# Fitting a minibinder to a lasso peptide biosynthesis B2 protein

A methionine sat at the heart of the site, its flexible, oily side chain reaching from a strand of the target toward a helix of the binder. The target was a lasso peptide biosynthesis B2 protein from Exiguobacterium, and its partner was a 91-residue minibinder.

Target sequence: MTKRTRPSAIELLQFIEAYLSLGFARGCVVFLPFRYVAPLLGRAVQESPSCTGDLRNDVKRAIERSAYRTPWRSNCLAQSLAATWMMRRRGHHVTTYMGVRRDENGGIIAHSWTMAGEAFLTGKRGHELYTVTKKFTTVTIKEKSHFTMI

Starting binder: SRKFRESIKKIVQEIRDLFKELGPSRSARRKVDRLLKFLEGAVNFESVHIILYMIASTLNEAAIDKGYKGVDGVYDYDEDDDDMSLRRRLQ

Structure prediction before any mutation:
Amino acid sequence: MTKRTRPSAIELLQFIEAYLSLGFARGCVVFLPFRYVAPLLGRAVQESPSCTGDLRNDVKRAIERSAYRTPWRSNCLAQSLAATWMMRRRGHHVTTYMGVRRDENGGIIAHSWTMAGEAFLTGKRGHELYTVTKKFTTVTIKEKSHFTMI
Amino acid sequence: SRKFRESIKKIVQEIRDLFKELGPSRSARRKVDRLLKFLEGAVNFESVHIILYMIASTLNEAAIDKGYKGVDGVYDYDEDDDDMSLRRRLQ
Repeated sequence: MTKRTRPSAIELLQFIEAYLSLGFARGCVVFLPFRYVAPLLGRAVQESPSCTGDLRNDVKRAIERSAYRTPWRSNCLAQSLAATWMMRRRGHHVTTYMGVRRDENGGIIAHSWTMAGEAFLTGKRGHELYTVTKKFTTVTIKEKSHFTMI
Repeated sequence: SRKFRESIKKIVQEIRDLFKELGPSRSARRKVDRLLKFLEGAVNFESVHIILYMIASTLNEAAIDKGYKGVDGVYDYDEDDDDMSLRRRLQ
């Protein structure tokens, strides 16, 4: 509804951030063994209660614009990673869901989607067709001092 | 498609070998076996990657349950800034 008639520096920085995050996430997904990539999504811990609608919309919009413009096609997992990193940098929890469904031939299709509270950041389309099998919730920066390096 | 399936078999075997080293509980064995069946049935590379993430999380839980400190565990980007543990094998 409200129109943004001026390109703000913040919007440009968010676009560049998403672009680089998608590129890095894509590289990780394509070139690294899975055992090194899975931990980047986080782990189950308590959620942060603070997140504004503007902040979530800013991240969602930046990822969508960047994914459209990248020379590689960003899959749902790369978008989930990018959304997770961008929101974590902003001090907010996200939850990434991973689910499976069967296609008409009995094959397994998996999908991931990432949410901040009730808002979808990535992967909303068709998510209801999948059975959630695993979920990952990020850790807040405030709780980092209570964890020990293992 | 044949090479795709051969790659899946290789990955499945690697995961089984790693999991055997952990000596996991019966519950953890069921979870990993279910996920490995999903992996064997996966129809595309994107699904393989997502299922591998599920498996990595399950292996990390099993390792922690056995007293290890997250051999391939889930790493929070901001959880511990100096945590360059096995998770950060993203090197």

All structures and binding effects here came from computation, not measurement.

In the starting model, binder helix 3 laid I50, Y53 and M54 against that methionine, target M98. Binder F38, G41 and V43 gathered around target I108. Each round made replacements in the template, meaning the best binder so far.

## Round 1: I50S

The I50S variant lost much of its predicted affinity. Binder I50 had nestled among target L77, M98, A110 and H111, and with serine no reliable binding arrangement emerged. A small, polar side chain probably left this largely hydrophobic pocket unfilled. The template stood.

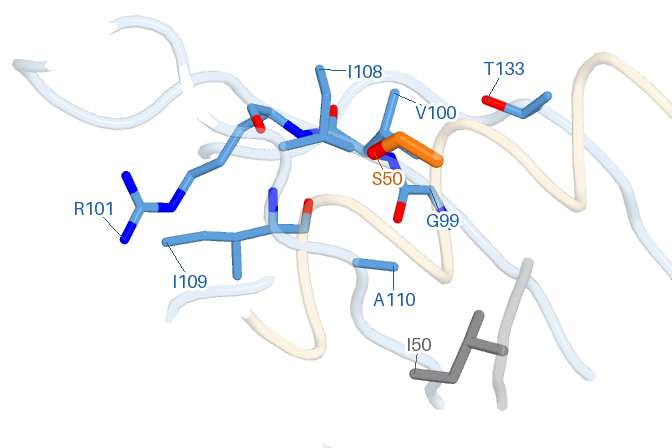
I50S overlaid on the earlier pose, with the old side chain gray, the new one orange, and target residues including V100, I108 and A110 blue. The close-ups each come from a single predicted structure, whose polar contacts are dashed; the text goes by what most predictions agree on, which may be fewer bonds.

## Round 2: I50F and I51F

The pair I50F and I51F fell far below the template in predicted binding and was dropped. Both helix 3 isoleucines had touched target A110, and the variant could not be placed with confidence. Two rigid rings may have crowded the target strand, though neither was tested alone.

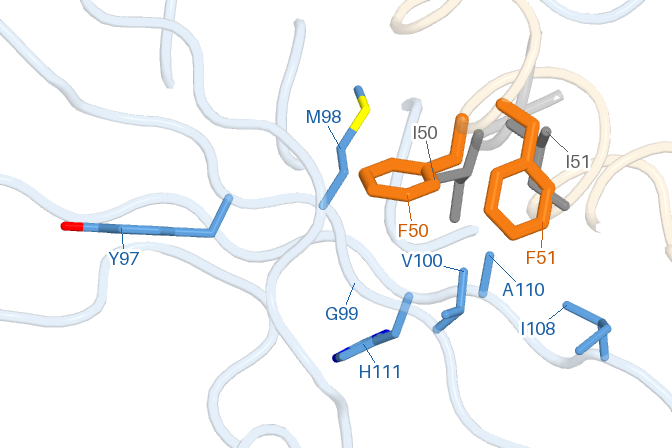
I50F and I51F overlaid on the earlier pose, near target M98, V100 and A110.

## Round 3: I50N

With I50N, the binder was expected to hold far more loosely, so the template stayed. The packing against target L77 and M98 gave way to an uncertain pose. Asparagine is close to isoleucine in size, which suggested that burying a polar amide was the problem.

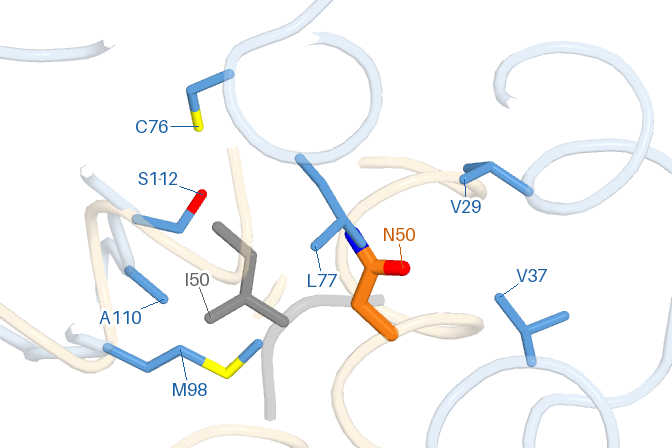
I50N overlaid on the earlier pose, near target L77, M98 and A110.

## Round 4: K69Q

As a result of K69Q, predicted affinity rose, and this variant became the template. Neither lysine nor glutamine at this helix 3 position made lasting contact with the target, so direct contacts did not explain the gain. The pose did shift, leaving binder Y53 against target P33, L77 and M98.

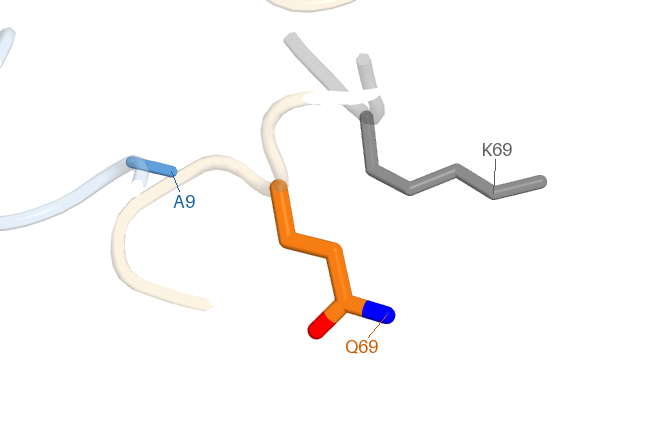
K69Q with target A9, the old binder overlaid on the new pose.

## Round 5: F38I and L90H

Introduced into the template, F38I and L90H produced a large loss in modelled binding and were set aside. Binder F38, in helix 2, had rested on target V100 and I108, which isoleucine only grazed. The binder moved, and its E46 lost touch with target S74. Loop position 90 had no stable contact either way, making the missing ring the likelier, though unproven, cause.

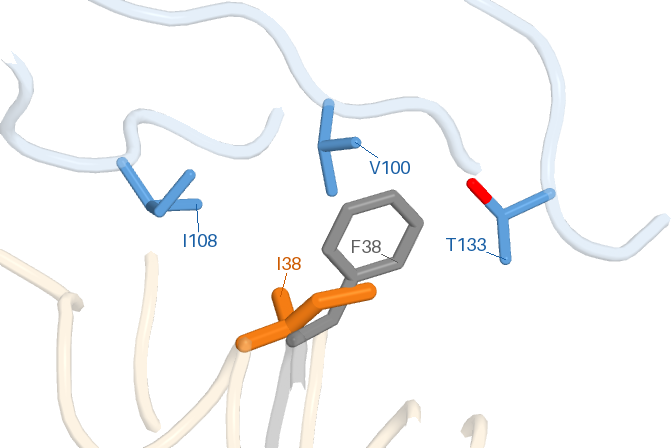
F38I beside target V100, I108 and T133.

## Round 6: E61F

The E61F variant suffered a steep drop in computed affinity and was not kept. Binder E61, in helix 3, had formed a salt bridge with target K134, whereas the variant found no dependable pose. Phenylalanine has no charge to offer a lysine, and its bulk may also have interfered.

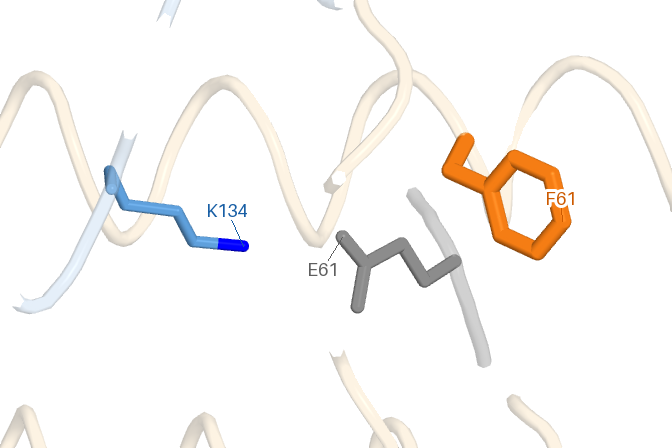
E61F beside target K134.

## Round 7: Y53L and Y68F

Together, Y53L and Y68F roughly matched the template in predicted binding and were not adopted. Leucine at binder position 53 still met target L77 and M98, but exchanged P33 for V37 and A38. As the pose moved, binder E46 left target S74. Position 68, also in helix 3, had no regular target partner before or after.

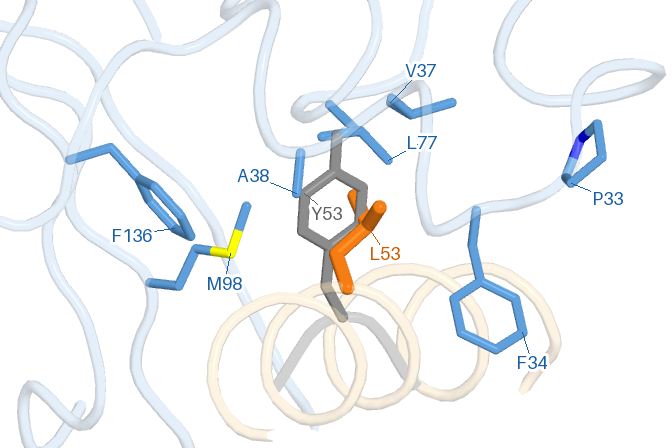
Y53L among target P33, V37, A38, L77 and M98.

## Round 8: A56F

With A56F, the binder was predicted to be much looser, and the template stood. Binder A56, in helix 3, had no persistent target contact in the template, yet phenylalanine left the complex without a convincing pose. There was probably too little room for a ring so near the binding face.

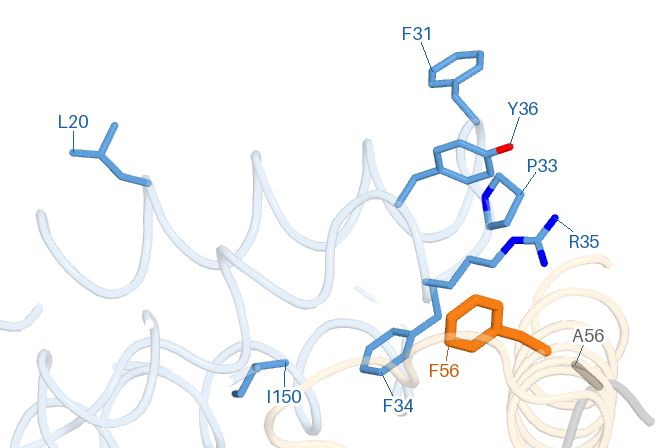
A56F near target F31, P33 and F34.

## Round 9: L86Y

As a result of L86Y, computed affinity was essentially neither gained nor lost, and the template stayed. Neither side chain at this loop position engaged the target steadily. A shift brought binder V71 against target P39 and parted binder E46 from target S74, changes that may have balanced out.

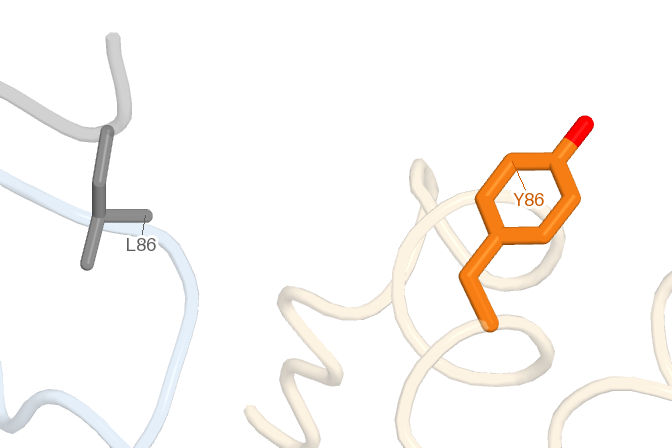
L86Y, with the old binder overlaid on the new pose and no target residue near enough to draw.

## Round 10: E46K and L90I

Introduced together, E46K and L90I sharply reduced predicted binding and were discarded. Binder E46, in helix 3, had touched target S74 and C76 and hydrogen-bonded to the C76 backbone, while loop residue L90 had no firm contact. The variant's placement was uncertain. Lysine cannot accept a hydrogen bond as glutamate does, so it was the stronger suspect, although its effect was not isolated.

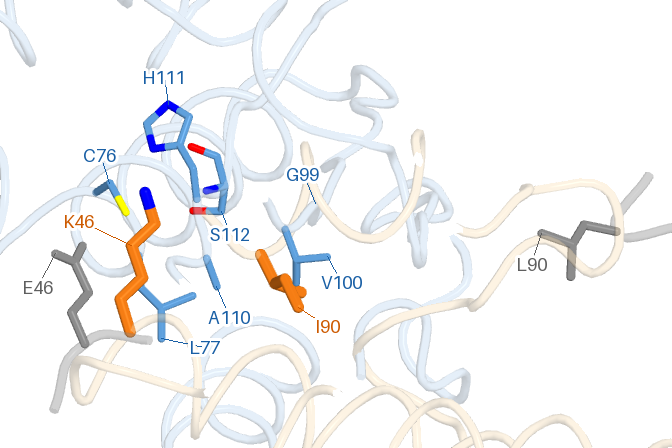
E46K and L90I overlaid on the earlier pose, with target C76, L77 and H111.

## Round 11: A42G and L52A

The A42G and L52A variant lost a great deal of modelled affinity, leaving the template unchanged. Binder loop residue A42 had only brushed target I108, and L52 in helix 3 had no lasting contact, yet no reliable pose remained. A floppier loop or poorer packing within the binder might have been responsible.

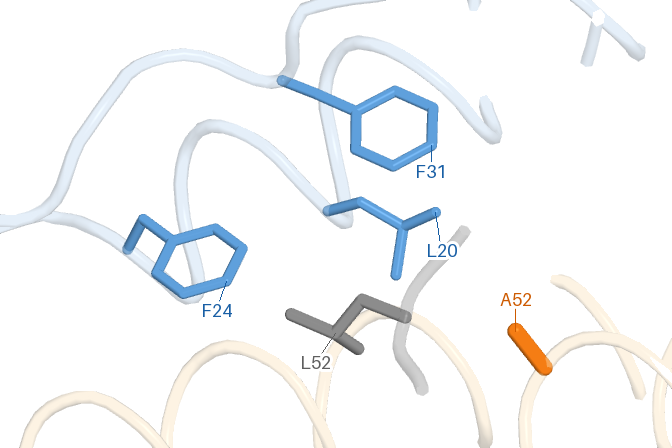
L52A overlaid on the earlier pose, with target L20, F24 and F31.

## Round 12: Y53W

Y53W underperformed the template by a wide margin in predicted binding and was dropped. Tryptophan kept target L77 and M98, lost P33, and reached L41 and L81 as the pose changed. The larger ring perhaps found its new partners at the expense of the overall fit of helix 3.

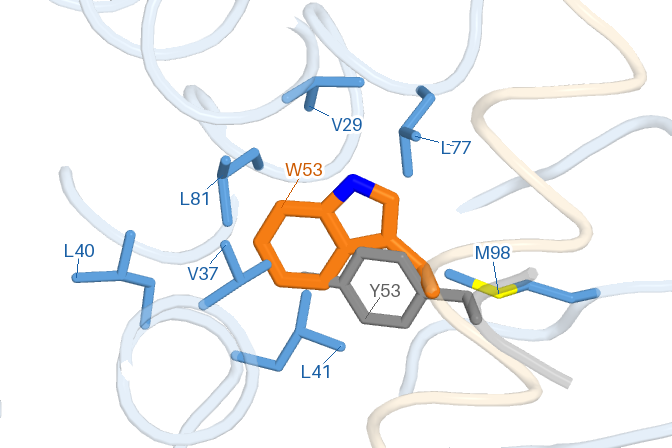
Y53W among target L41, L77, L81 and M98.

## Round 13: I50E

With I50E, the binder was expected to grip far more weakly, so isoleucine stayed. No trustworthy pose replaced its fit among target L77, M98, A110 and H111. Burying a charge in such oily surroundings is costly, a likely explanation that agreed with the serine and asparagine results.

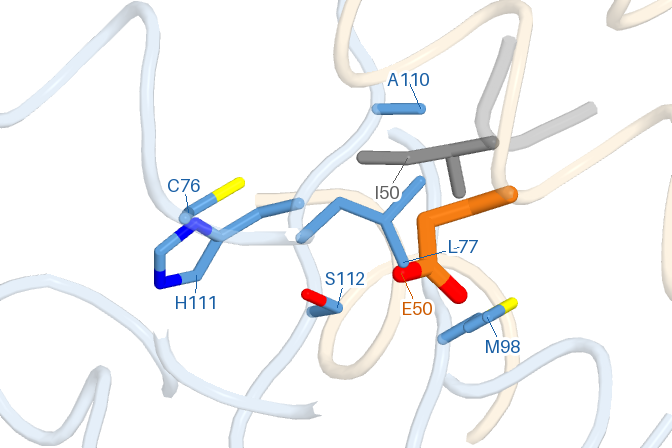
I50E overlaid on the earlier pose, among target L77, M98, A110 and H111.

## Round 14: V43W

As a result of V43W, predicted affinity fell steeply, and the template stood. Binder loop residue V43 had lain against target G107 and I108, sharing a backbone hydrogen bond with the latter. The variant could not be positioned reliably. Tryptophan's bulk may have held the two backbones apart.

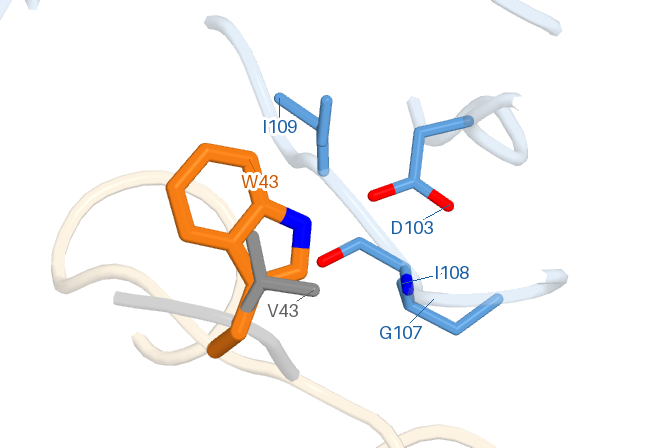
V43W overlaid on the earlier pose, near target D103, G107, I108 and I109.

## Round 15: Y53L

Introduced alone, Y53L produced a large loss in computed binding and was not kept. As in round 7, leucine retained target L77 and M98 and traded P33 for V37 and A38, while binder E46 left target S74. The different outcomes suggested that Y68F had compensated for losing the ring, though the contacts did not reveal how.

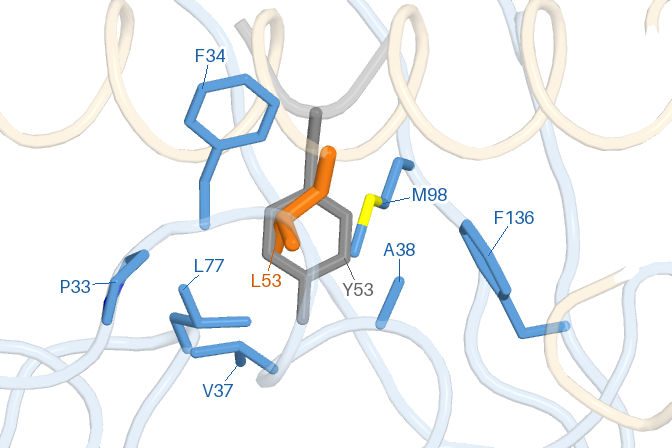
Y53L near target P33, V37, A38, L77 and M98.

## Round 16: F19V and K31E

The F19V and K31E variant gained predicted affinity and became the template. In helix 2, binder K31 had lacked a steady partner, but glutamate formed a salt bridge with target K134. Position 19, in helix 1, made no stable target contact in either form. The pose shifted, bringing binder Y53 onto target F136, while binder E46 and M54 lost target S74 and G99, respectively. The new charge pair was a plausible cause, but the two replacements were never separated.

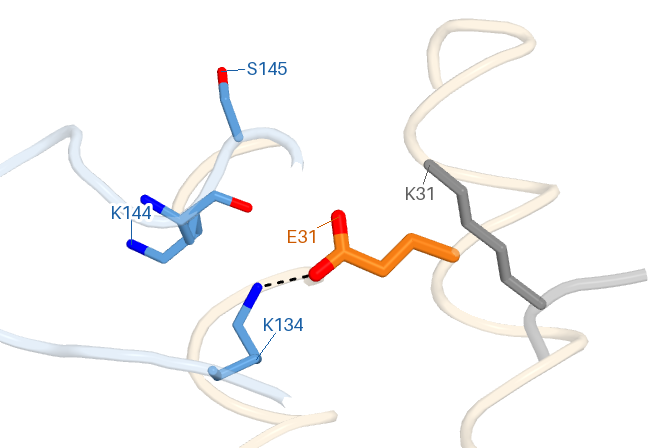
K31E with target K134, K144 and S145.

## The final design

The best design carried F19V, K31E and K69Q. Its predicted binding ranked far above the start's, and its interface was modelled with confidence.

Final binder: SRKFRESIKKIVQEIRDLVKELGPSRSARREVDRLLKFLEGAVNFESVHIILYMIASTLNEAAIDKGYQGVDGVYDYDEDDDDMSLRRRLQ

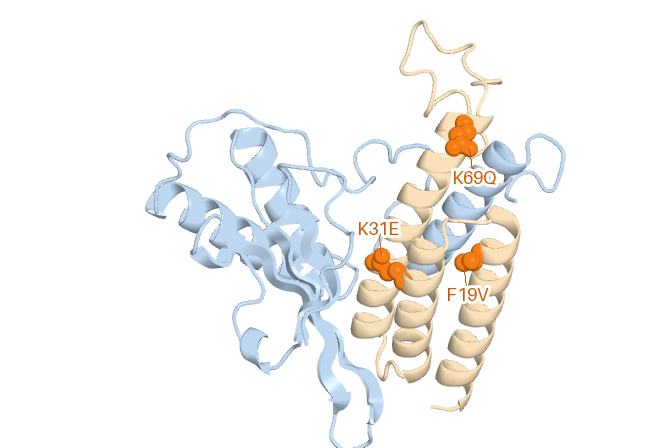
The final complex, with the target pale blue, the binder pale orange, and side chains that differ from the start as orange spheres.

## What this target wants

The predictions favored closely fitted hydrophobic side chains around target M98. Binder position 50 preferred isoleucine to every polar or charged alternative tried, and paired phenylalanines at 50 and 51 also fared poorly. Tyrosine at 53 beat both tryptophan and leucine as single replacements. Binder S47, M54 and S57 contributed contacts but were never varied.

Around target I108, the models favored keeping the binder's aromatic F38 and compact V43, along with the backbone hydrogen bonds from G41 and V43. They also favored binder glutamates: E46 at the backbone of target C76, E31 opposite target K134, and E61, which had paired with that lysine earlier. The changes to avoid were bulky rings at binder positions 43, 56 and 61 and, less certainly, a positive charge at 46 or smaller side chains at 42 and 52.